Minibinder design against a Eubacteriales methyl-accepting transducer domain-containing protein

A single tryptophan stood out among the many glutamates and aspartates of the helical site on this target, a methyl-accepting transducer domain-containing protein from Eubacteriales (the sequence may cover just one domain). All structures and outcomes described here were computed, and none was tested by experiment.

Target sequence: MDFLKDHEAVQQMLCLMRENGKGEEAEEFLWLIECVDNMEQQYSSVLVELQEIRKQLEQTQVPEQASMKDQVLDALQAVQEKLEQARNQLATVKDKIISWTKNTLEDVKRLGSTALDTAISTLGVQTMLKSMEDKTFDSMQDIQASIRKVETIGEELRSAGAHLKNAGHTAIGRETQQVDGGQVGRFETAVLSPMRAIHSVLADMNRIIYSAEDAVDELKEAAEQCRGKHEKPSVRQQLEQKKVENTAISTPKPGKKLKGTER

Starting minibinder, 76 residues: SVERRRSRILRRFLPRFEKELRRNGATPEQIAEARRQAEALLDEFARDPSPAGRRALYDQMATFKSTFLDEVARSR

A model of the two together, with the target as the first chain:
């Protein structure tokens, strides 16, 4: 597994940002990188677990709930396909970050460090992160609905076990409950508990994707504020400056020009 | 900037949360209450713009969402 945070270009960009007074931007960029690395690891883990859950559920015999079992299996397959698409999108996000980083490092070498603010505005991963968030969110909800069905299947298995225990109680003292309890225990361990774990992981991933989108927004906002200060004062500031010039008779303030509020 | 950040977070968070609420059978009144509580949560916790403060805010938002959805499910 190749962590994006260990990529030479990423480390050079972080150093470049810090050396040019962009420590906050570097922090947001690093946060984005860490989110991408985390998501890549978690998508891979969830997809493996989903495949195992599907196998275990398929092997579980619940003849009175066969339709519900099939509905869950169909839902899990659809979730797996959706999360595979999100993982492919993440690979594209990773490639875009690397490509953007390399191009930006070259632009700074050629044009100087002021190119960095302009380059940050071109980092184009937000639409793909949002699409990944949608897929992960929808998957999380589909898993939650399937858990309710799996709980119903588990209740049916427990009820069947209780019925066999009552029938065996009239027999010559044999214990049939261990066989039925083993089936219920295996279902809980192999299907139900892993589905709840996947739901929890998907909820965490959804939060991480959202946090990555916010890091990109904050990074771009900081770069826009720097450019705005140098190039385009607000209309309100321009009008106020003209009013002052029209009424100013005596004392301009040397060395302090249009630097009012910088935000 | 705090207000701009707050607005951006709400615009991203609320449509997805409301979609989730509708998929879980929330009434229009429950959706309106969820919106009010989300706004109040951001008013309280959006004051720290640092990455650590925003991580804490996102943890609080996740907890709030989970709790509210559980209450909607129980009310059906």
């Amino acid at each position: 597994m190749d962590f994006l945070k260990d990529h030479e270009a990423v480390q050079q960009m972080l150093c470049l940002m810090r050396e040019n007074g962009k420590g906050e931007e570097a922090e947001e960029f690093l946060w984005l990188i860490e989110c991408v690395d985390n998501m890549e690891q978690q998508y891979s883990s969830v997809l493996v677990e989903l495949q195992e859950i599907r196998k275990q559920l398929e092997q579980t015999q619940v003849p009175e709930q066969a339709s519900m079992k099939d509905q869950v299996l169909d839902a899990l397959q659809a979730v797996q396909e959706k999360l595979e698409q999100a993982r492919n999108q993440l690979a594209t996000v990773k490639d875009k970050i690397i490509s953007w980083t390399k191009n930006t490092l070259e632009d700074v070498k050629r044009l100087g460090s002021t190119a960095l603010d302009t380059a940050i505005s071109t980092l184009g991963v937000q639409t793909m992160l949002k699409s990944m968030e949608d897929k992960t969110f929808d998957s999380m909800q589909d898993i939650q609905a399937s858990i309710r069905k799996v709980e119903t299947i588990g209740e049916e298995l427990r009820s069947a076990g209780a019925h066999l225990k009552n029938a065996g109680h009239t027999a010559i003292g044999r214990e049939t409950q261990q066989v039925d309890g083993g089936q219920v225990g295996r279902f809980e361990t192999a299907v139900l508990s892993p589905m709840r774990a996947i739901h929890s992981v998907l909820a965490d991933m959804n939060r991480i994707i959202y946090s990555a989108e916010d890091a990109v927004d904050e990074l771009k906002e900081a770069a826009e504020q720097c450019r705005g200060k140098h190039e385009k004062p607000s209309v309100r500031q321009q009008l106020e400056q003209k009013k002052v010039e029209n009424t100013a008779i005596s004392t301009p303030k040397p060395g302090k020009k249009l630097k009012g509020t910088e935000r | 900037s705090v207000e701009r950040r707050r607005s951006r977070i709400l615009r991203r968070f609320l449509p997805r949360f409301e979609k989730e609420l509708r998929r879980n059978g929330a009434t229009p009144e429950q959706i309106a209450e969820a919106r009010r509580q989300a706004e109040a949560l951001l008013d309280e916790f959006a004051r720290d713009p640092s990455p650590a403060g925003r991580r804490a805010l996102y943890d609080q938002m996740a907890t709030f969402k989970s709790t509210f959805l559980d209450e909607v499910a129980r009310s059906r």

In the starting model, arginines along the binder's first helix formed salt bridges with target residues including Glu133, Asp134, Asp217 and Glu221. Its third helix lay against the target's Trp31, Arg207 and Tyr210. All mutations were in the binder, and each mutant was made from and compared with the parent sequence, meaning the best design up to that point.

Mutant 1. Tyr58, in the third helix, was changed to His. The tyrosine had packed against target Arg207, Tyr210, Ser211 and Asp214, with a hydrogen bond to Asp214. For this mutation, the model expected binding to rise sharply. His58 left Arg207, kept the other three neighbors, reached target Trp31 and hydrogen-bonded to Ser211. Binder Arg54 also settled against Trp31, and Arg55 paired with target Glu34. The smaller ring, able to donate or accept hydrogen bonds, probably fitted this partly polar spot better. His58 was carried forward.

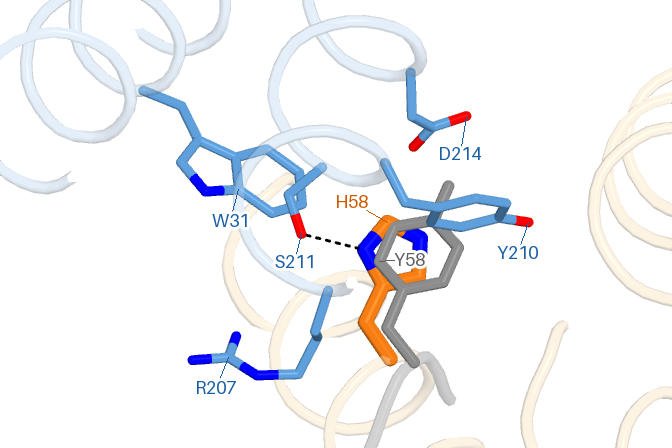
Tyr58 to His beside target Trp31, Arg207, Tyr210, Ser211 and Asp214, with the old side chain in gray, the new one in orange and target residues in blue. These views use one predicted model apiece and draw its polar contacts as dashes; some don't hold up in repeat predictions, and the text doesn't count them.

Mutant 2. The mutations were Glu20 to Arg, Leu42 to Ala, Glu44 to Ala and His58 to Tyr. Glu20 had rested on target Phe137 and His58 had sat between target Trp31 and Tyr210, while the two second-helix residues had no stable contact. The set was predicted to underperform the parent sequence by a wide margin. The binder shifted, and Arg20 gained salt bridges to target Asp134 and Asp138, but Tyr58 lacked the Trp31 contact and the bond to Ser211. Undoing the first mutation was a likely cause, although the others could have contributed.

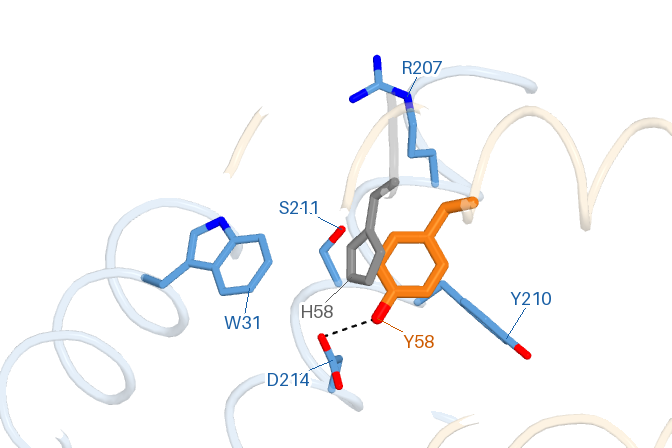
His58 to Tyr, with target Trp31, Arg207, Tyr210, Ser211 and Asp214.

Mutant 3. This combined Arg12 to Met, Phe13 to Tyr, Arg16 to Met and His58 to Arg. On the target, Arg12 had paired with Glu213 and Asp217, Arg16 had paired with Glu133 and Asp134, Phe13 had grazed Tyr210, and His58 had bonded to Ser211. The changes hurt predicted binding badly. The model could not place the binder reliably, so no new contacts could be read. Removing two positive charges from an acidic face while replacing the histidine may have been too much at once.

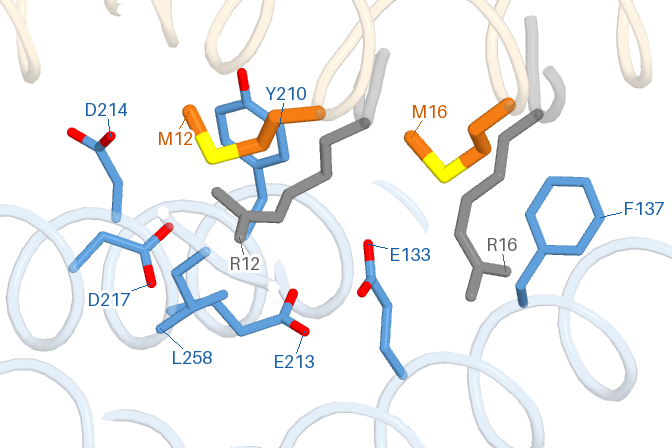
Arg16 to Met and Arg12 to Met, with the mutant laid onto the earlier pose near target Glu133, Phe137, Tyr210, Glu213 and Asp217.

Mutant 4. Arg55, in the third helix, was changed to Phe. It had lain against target Trp31 and formed a salt bridge with Glu34. The model expected binding to fall steeply. Phe55 touched target Trp31, Arg207, Ile208 and Ser211, but the salt bridge was gone and binder Arg54 came off Trp31. The added packing apparently did not replace what arginine offered: a long side chain to cover the tryptophan and a charged tip to meet the acid beside it.

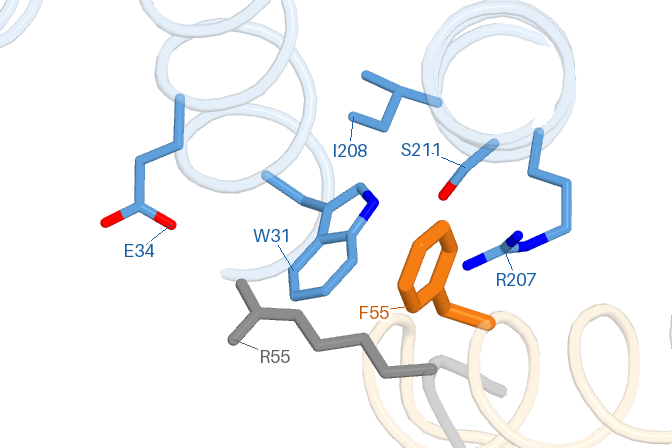
Arg55 to Phe, with target Trp31, Glu34, Arg207, Ile208 and Ser211.

Mutant 5. Arg11, a first-helix residue with no lasting target contact, was changed to Tyr. In the prediction, this mutant stood far below the parent sequence. No dependable binding pose emerged. The contacts did not explain this, though the arginine may have added to the general attraction toward an acidic surface.

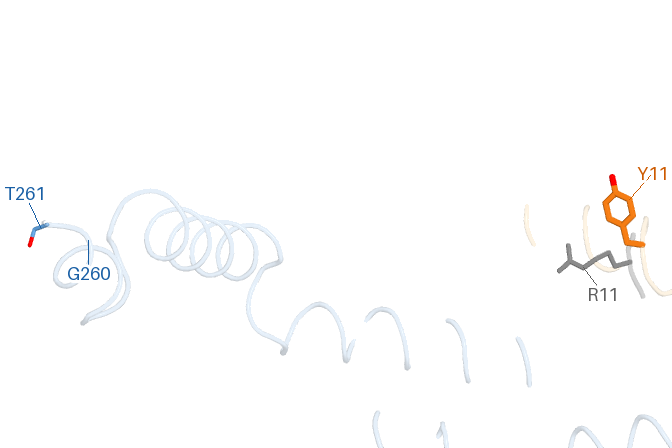
Arg11 to Tyr, with target Gly260 and Thr261.

Mutant 6. Phe64, in the third helix and without a steady target contact, was changed to Met. The change was predicted to hurt binding greatly. Met64 made no steady contact either. Elsewhere, binder Pro51 lost its packing on target Glu27 and Trp31, while binder Phe13 gained packing on Tyr210. The effect seemed indirect, perhaps because the phenylalanine helped hold the binder's own helices in position.

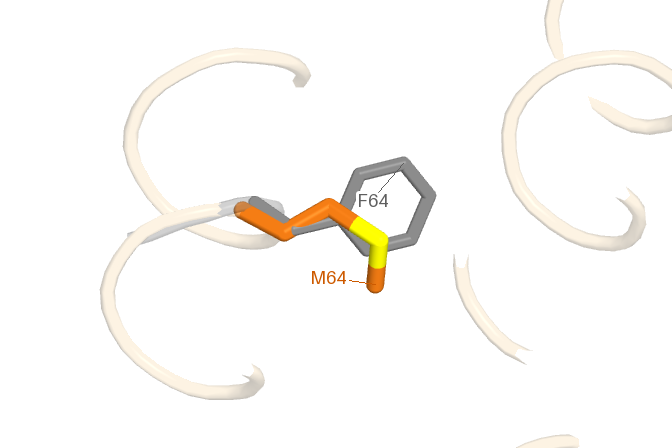
Phe64 to Met, with no target residue near enough to be drawn.

Mutant 7. The mutations were Arg8 to Asn, Arg11 to Gln, Arg16 to Gln and Arg55 to Lys. Arg8 had formed salt bridges with target Asp214, Asp217 and Glu218, Arg16 with Glu133 and Asp134, and Arg55 with Glu34; Arg11 had no regular partner. For this set, the model expected binding to fall. Asn8 only brushed Asp217, Gln11 remained free, Gln16 hydrogen-bonded to target Glu133 and Asn206, and Lys55 kept only the packing on Trp31. The combined loss of salt bridges was a plausible reason, but no single mutation could be blamed.

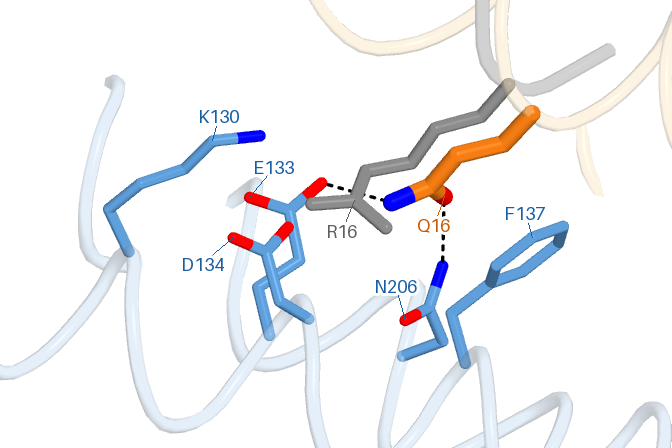
Arg16 to Gln, with target Lys130, Glu133, Asp134, Phe137 and Asn206.

Mutant 8. This combined Lys19 to Arg, Glu20 to Arg, Gln60 to Asn and Ser66 to Phe. Lys19 and Glu20 had both touched target Phe137, and Lys19 had also paired with Asp138. Gln60 and Ser66, in the third helix, had no stable contacts. The set was predicted to outperform the parent sequence. In a shifted pose, Phe66 packed against target Phe137, Met140, Gln141, Gln144 and His199, and Arg20 paired with Asp134 and Asp138. Arg19 and Asn60 held no steady contact. Covering a partly hydrophobic patch and reversing a charge near two aspartates could both have helped, although Arg20 had not rescued mutant 2. All four mutations were carried forward.

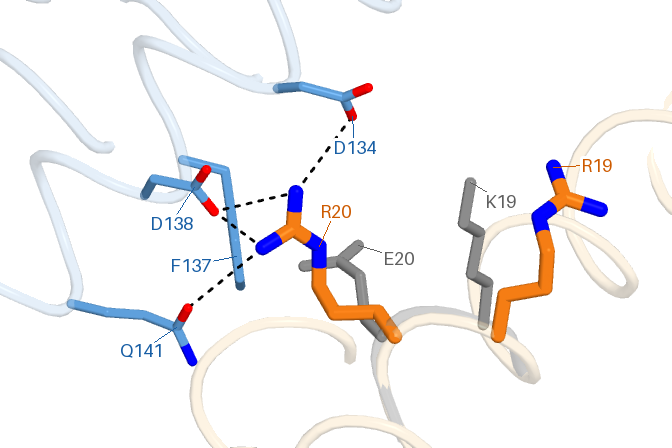
Glu20 to Arg and Lys19 to Arg, with the old binder laid onto the new pose beside target Asp134, Phe137, Asp138 and Gln141.

Mutant 9. The mutations were Arg8 to Gln, Arg12 to Tyr, Arg16 to Tyr and Asp70 to Leu. The three arginines had paired with target acids from Glu133 to Glu221, including Asp217, and Asp70 had paired with target Arg148. The changes hurt predicted binding severely. The model found no convincing placement for the binder. Four charged residues with salt bridges had been neutralized together, which probably left too little to align it.

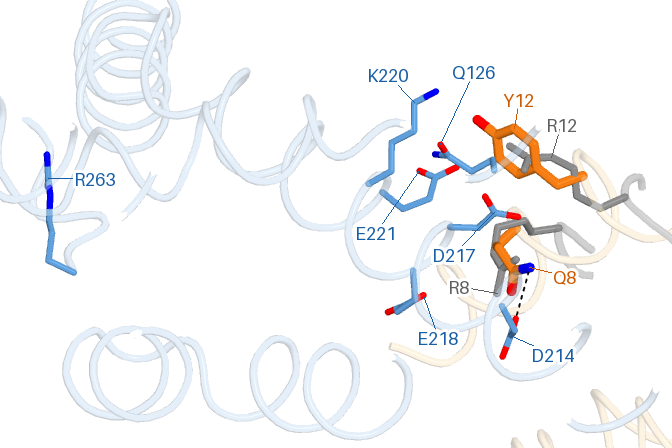
Arg8 to Gln and Arg12 to Tyr, with target residues including Asp214, Asp217, Glu218 and Glu221.

Mutant 10. This combined Arg8 to Ser, Arg20 to Lys, Asp59 to Glu and Asp70 to Thr. On the target, Arg8 had paired with the acids around Asp217, Arg20 with Asp134 and Asp138, Asp59 with Arg207, and Asp70 with Arg148. The model expected binding to hold about level. The pose moved: Ser8 bonded to the backbone of target Glu218, Lys20 paired with Glu133 and Asp134, and Glu59 and Thr70 made only glancing contacts. New salt bridges from binder Arg4 to target Glu24 and Glu25 may have offset the losses. The parent sequence was retained.

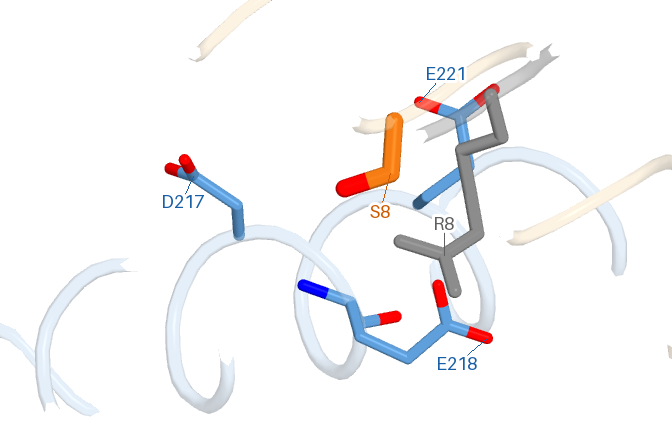
Arg8 to Ser, with the old binder laid onto the new pose near target Asp217, Glu218 and Glu221.

Mutant 11. Two third-helix residues were changed, Asp59 to Gly and Leu69 to Val. Asp59 had formed a salt bridge with target Arg207, and Leu69 had packed on target Phe137. Set against the parent sequence, the pair came out ahead in predicted binding. Gly59 scarcely reached Arg207, and Val69 stayed on Phe137. Binder His58 regained Trp31, Phe13 packed on target Tyr210, and Asn24 bonded to target Gln141. Smaller side chains may have let the helices seat better, though neither mutation was tested alone. Both were carried forward.

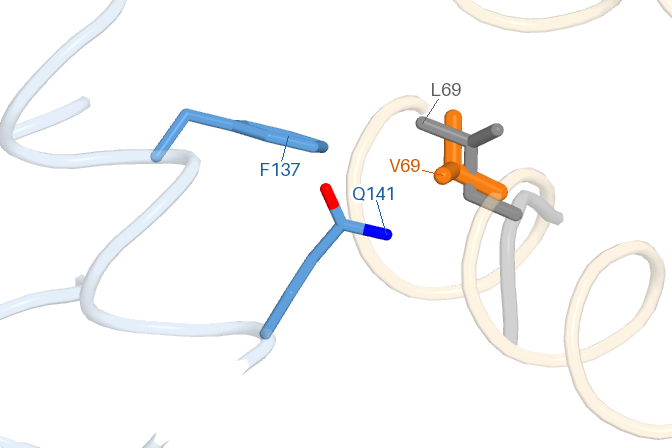
Leu69 to Val, with target Phe137 and Gln141.

Mutant 12. The mutations were Arg20 to His and Asp70 to Glu. Arg20 had touched target Asp134, Phe137, Asp138 and Gln141, and Asp70 had paired with target Arg148. The changes were roughly neutral for predicted binding. His20 packed on Asp134 and Phe137 and hydrogen-bonded to Asp138, while Glu70 kept the salt bridge and bonded to Gln141. Binder Arg19 picked up Asp134, possibly covering for the lost charge. Neither mutation was kept.

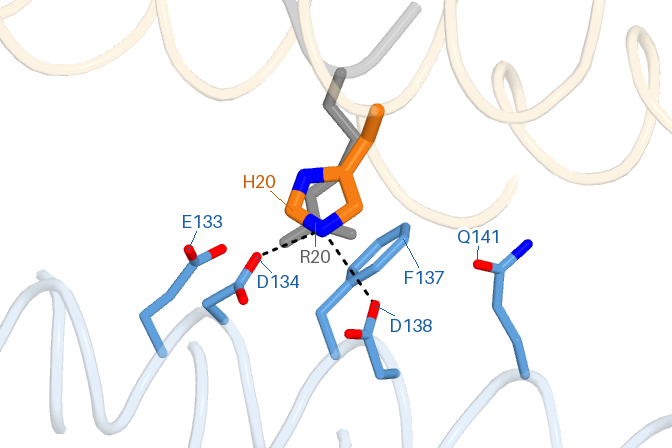
Arg20 to His, with target Glu133, Asp134, Phe137, Asp138 and Gln141.

Mutant 13. Arg16, in the first helix, was changed to Phe. It had lain along target Lys130, bonded to its backbone and paired with Glu133, Asp134 and Glu213. The model expected binding to stay about the same. Phe16 kept only the packing on Lys130. Those salt bridges thus seemed dispensable in this parent sequence, perhaps because exposed ion pairs gain little over contact with water. Arg16 stayed.

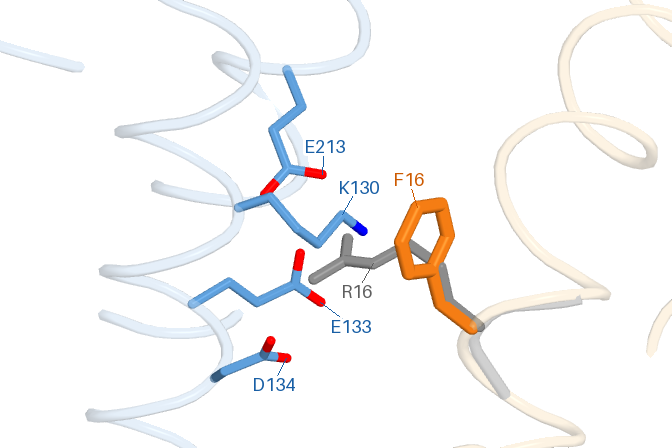
Arg16 to Phe, with target Lys130, Glu133, Asp134 and Glu213.

Mutant 14. Arg4, near the start of the first helix and paired with target Glu221, was changed to Lys. The mutant was predicted to roughly match the parent sequence. Lys4 found no steady partner, and binder Arg8 and Arg12 rearranged among the nearby target acids. This peripheral salt bridge appeared to matter little, at least with the charge preserved. Arg4 stayed.

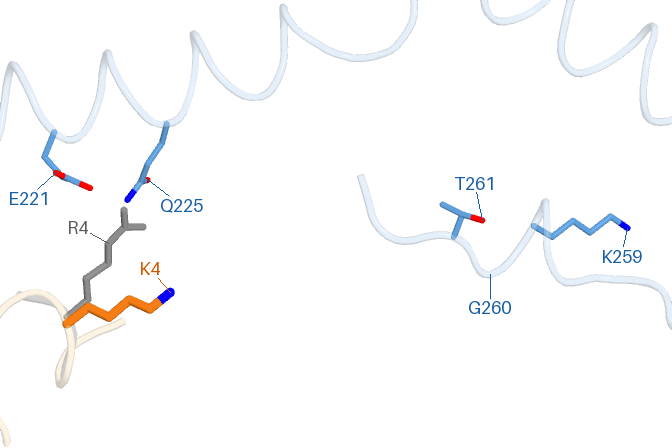
Arg4 to Lys, with target residues including Glu221 and Gln225.

Mutant 15. Arg16 was changed to Lys. The arginine had contacted target Lys130, Glu133, Asp134 and Glu213. The change was about neutral for predicted binding. Lys16 kept the salt bridges to Glu133 and Asp134 and lost the other contacts. Together with the phenylalanine result, this suggested a tolerant position. The parent sequence was again retained.

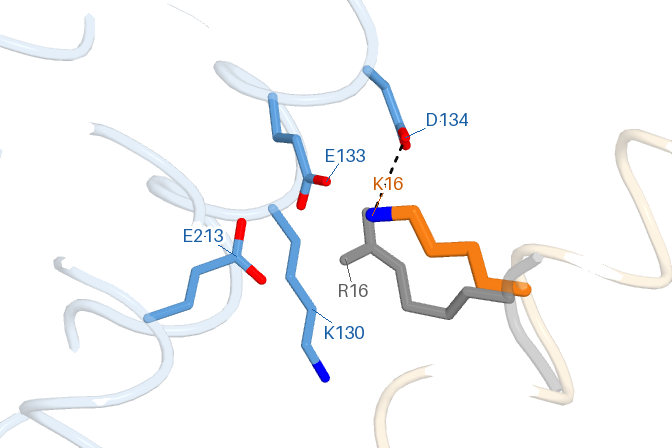
Arg16 to Lys, with target Lys130, Glu133, Asp134 and Glu213.

The best design overall was mutant 11, which carried Lys19 to Arg, Glu20 to Arg, Tyr58 to His, Asp59 to Gly, Gln60 to Asn, Ser66 to Phe and Leu69 to Val. Its interface was modelled with confidence, and it was predicted to bind far better than the starting design.

Final sequence: SVERRRSRILRRFLPRFERRLRRNGATPEQIAEARRQAEALLDEFARDPSPAGRRALHGNMATFKFTFVDEVARSR

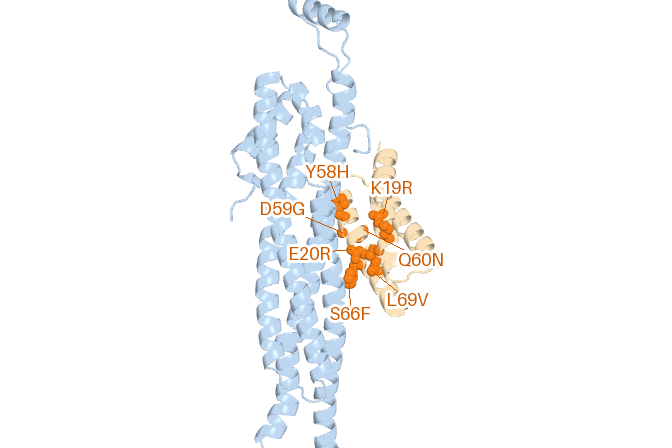
The final complex, with the target in pale blue, the binder in pale orange and side chains that differ from the start as orange spheres.

The predictions favored a binder whose third helix fitted closely around the target's aromatic residues. The clearest preferences were His over Tyr at binder position 58, between target Trp31 and Tyr210, and Arg over Phe at position 55, against Trp31. Phe66 on the patch around target Phe137 and Met140 was favored as part of a set, as were the smaller Gly59 and Val69.

Along the first helix, the predictions favored positive charge facing the target's acids, supplied by arginines at binder positions 8, 12, 16 and 20. Positions 4 and 16 tolerated single replacements, and positions 8, 20 and 70 could vary in some combinations. The changes to avoid, by these predictions, were neutralizing several first-helix arginines at once and assuming that residues without target contacts were free to change, since both Arg11 to Tyr and Phe64 to Met were costly.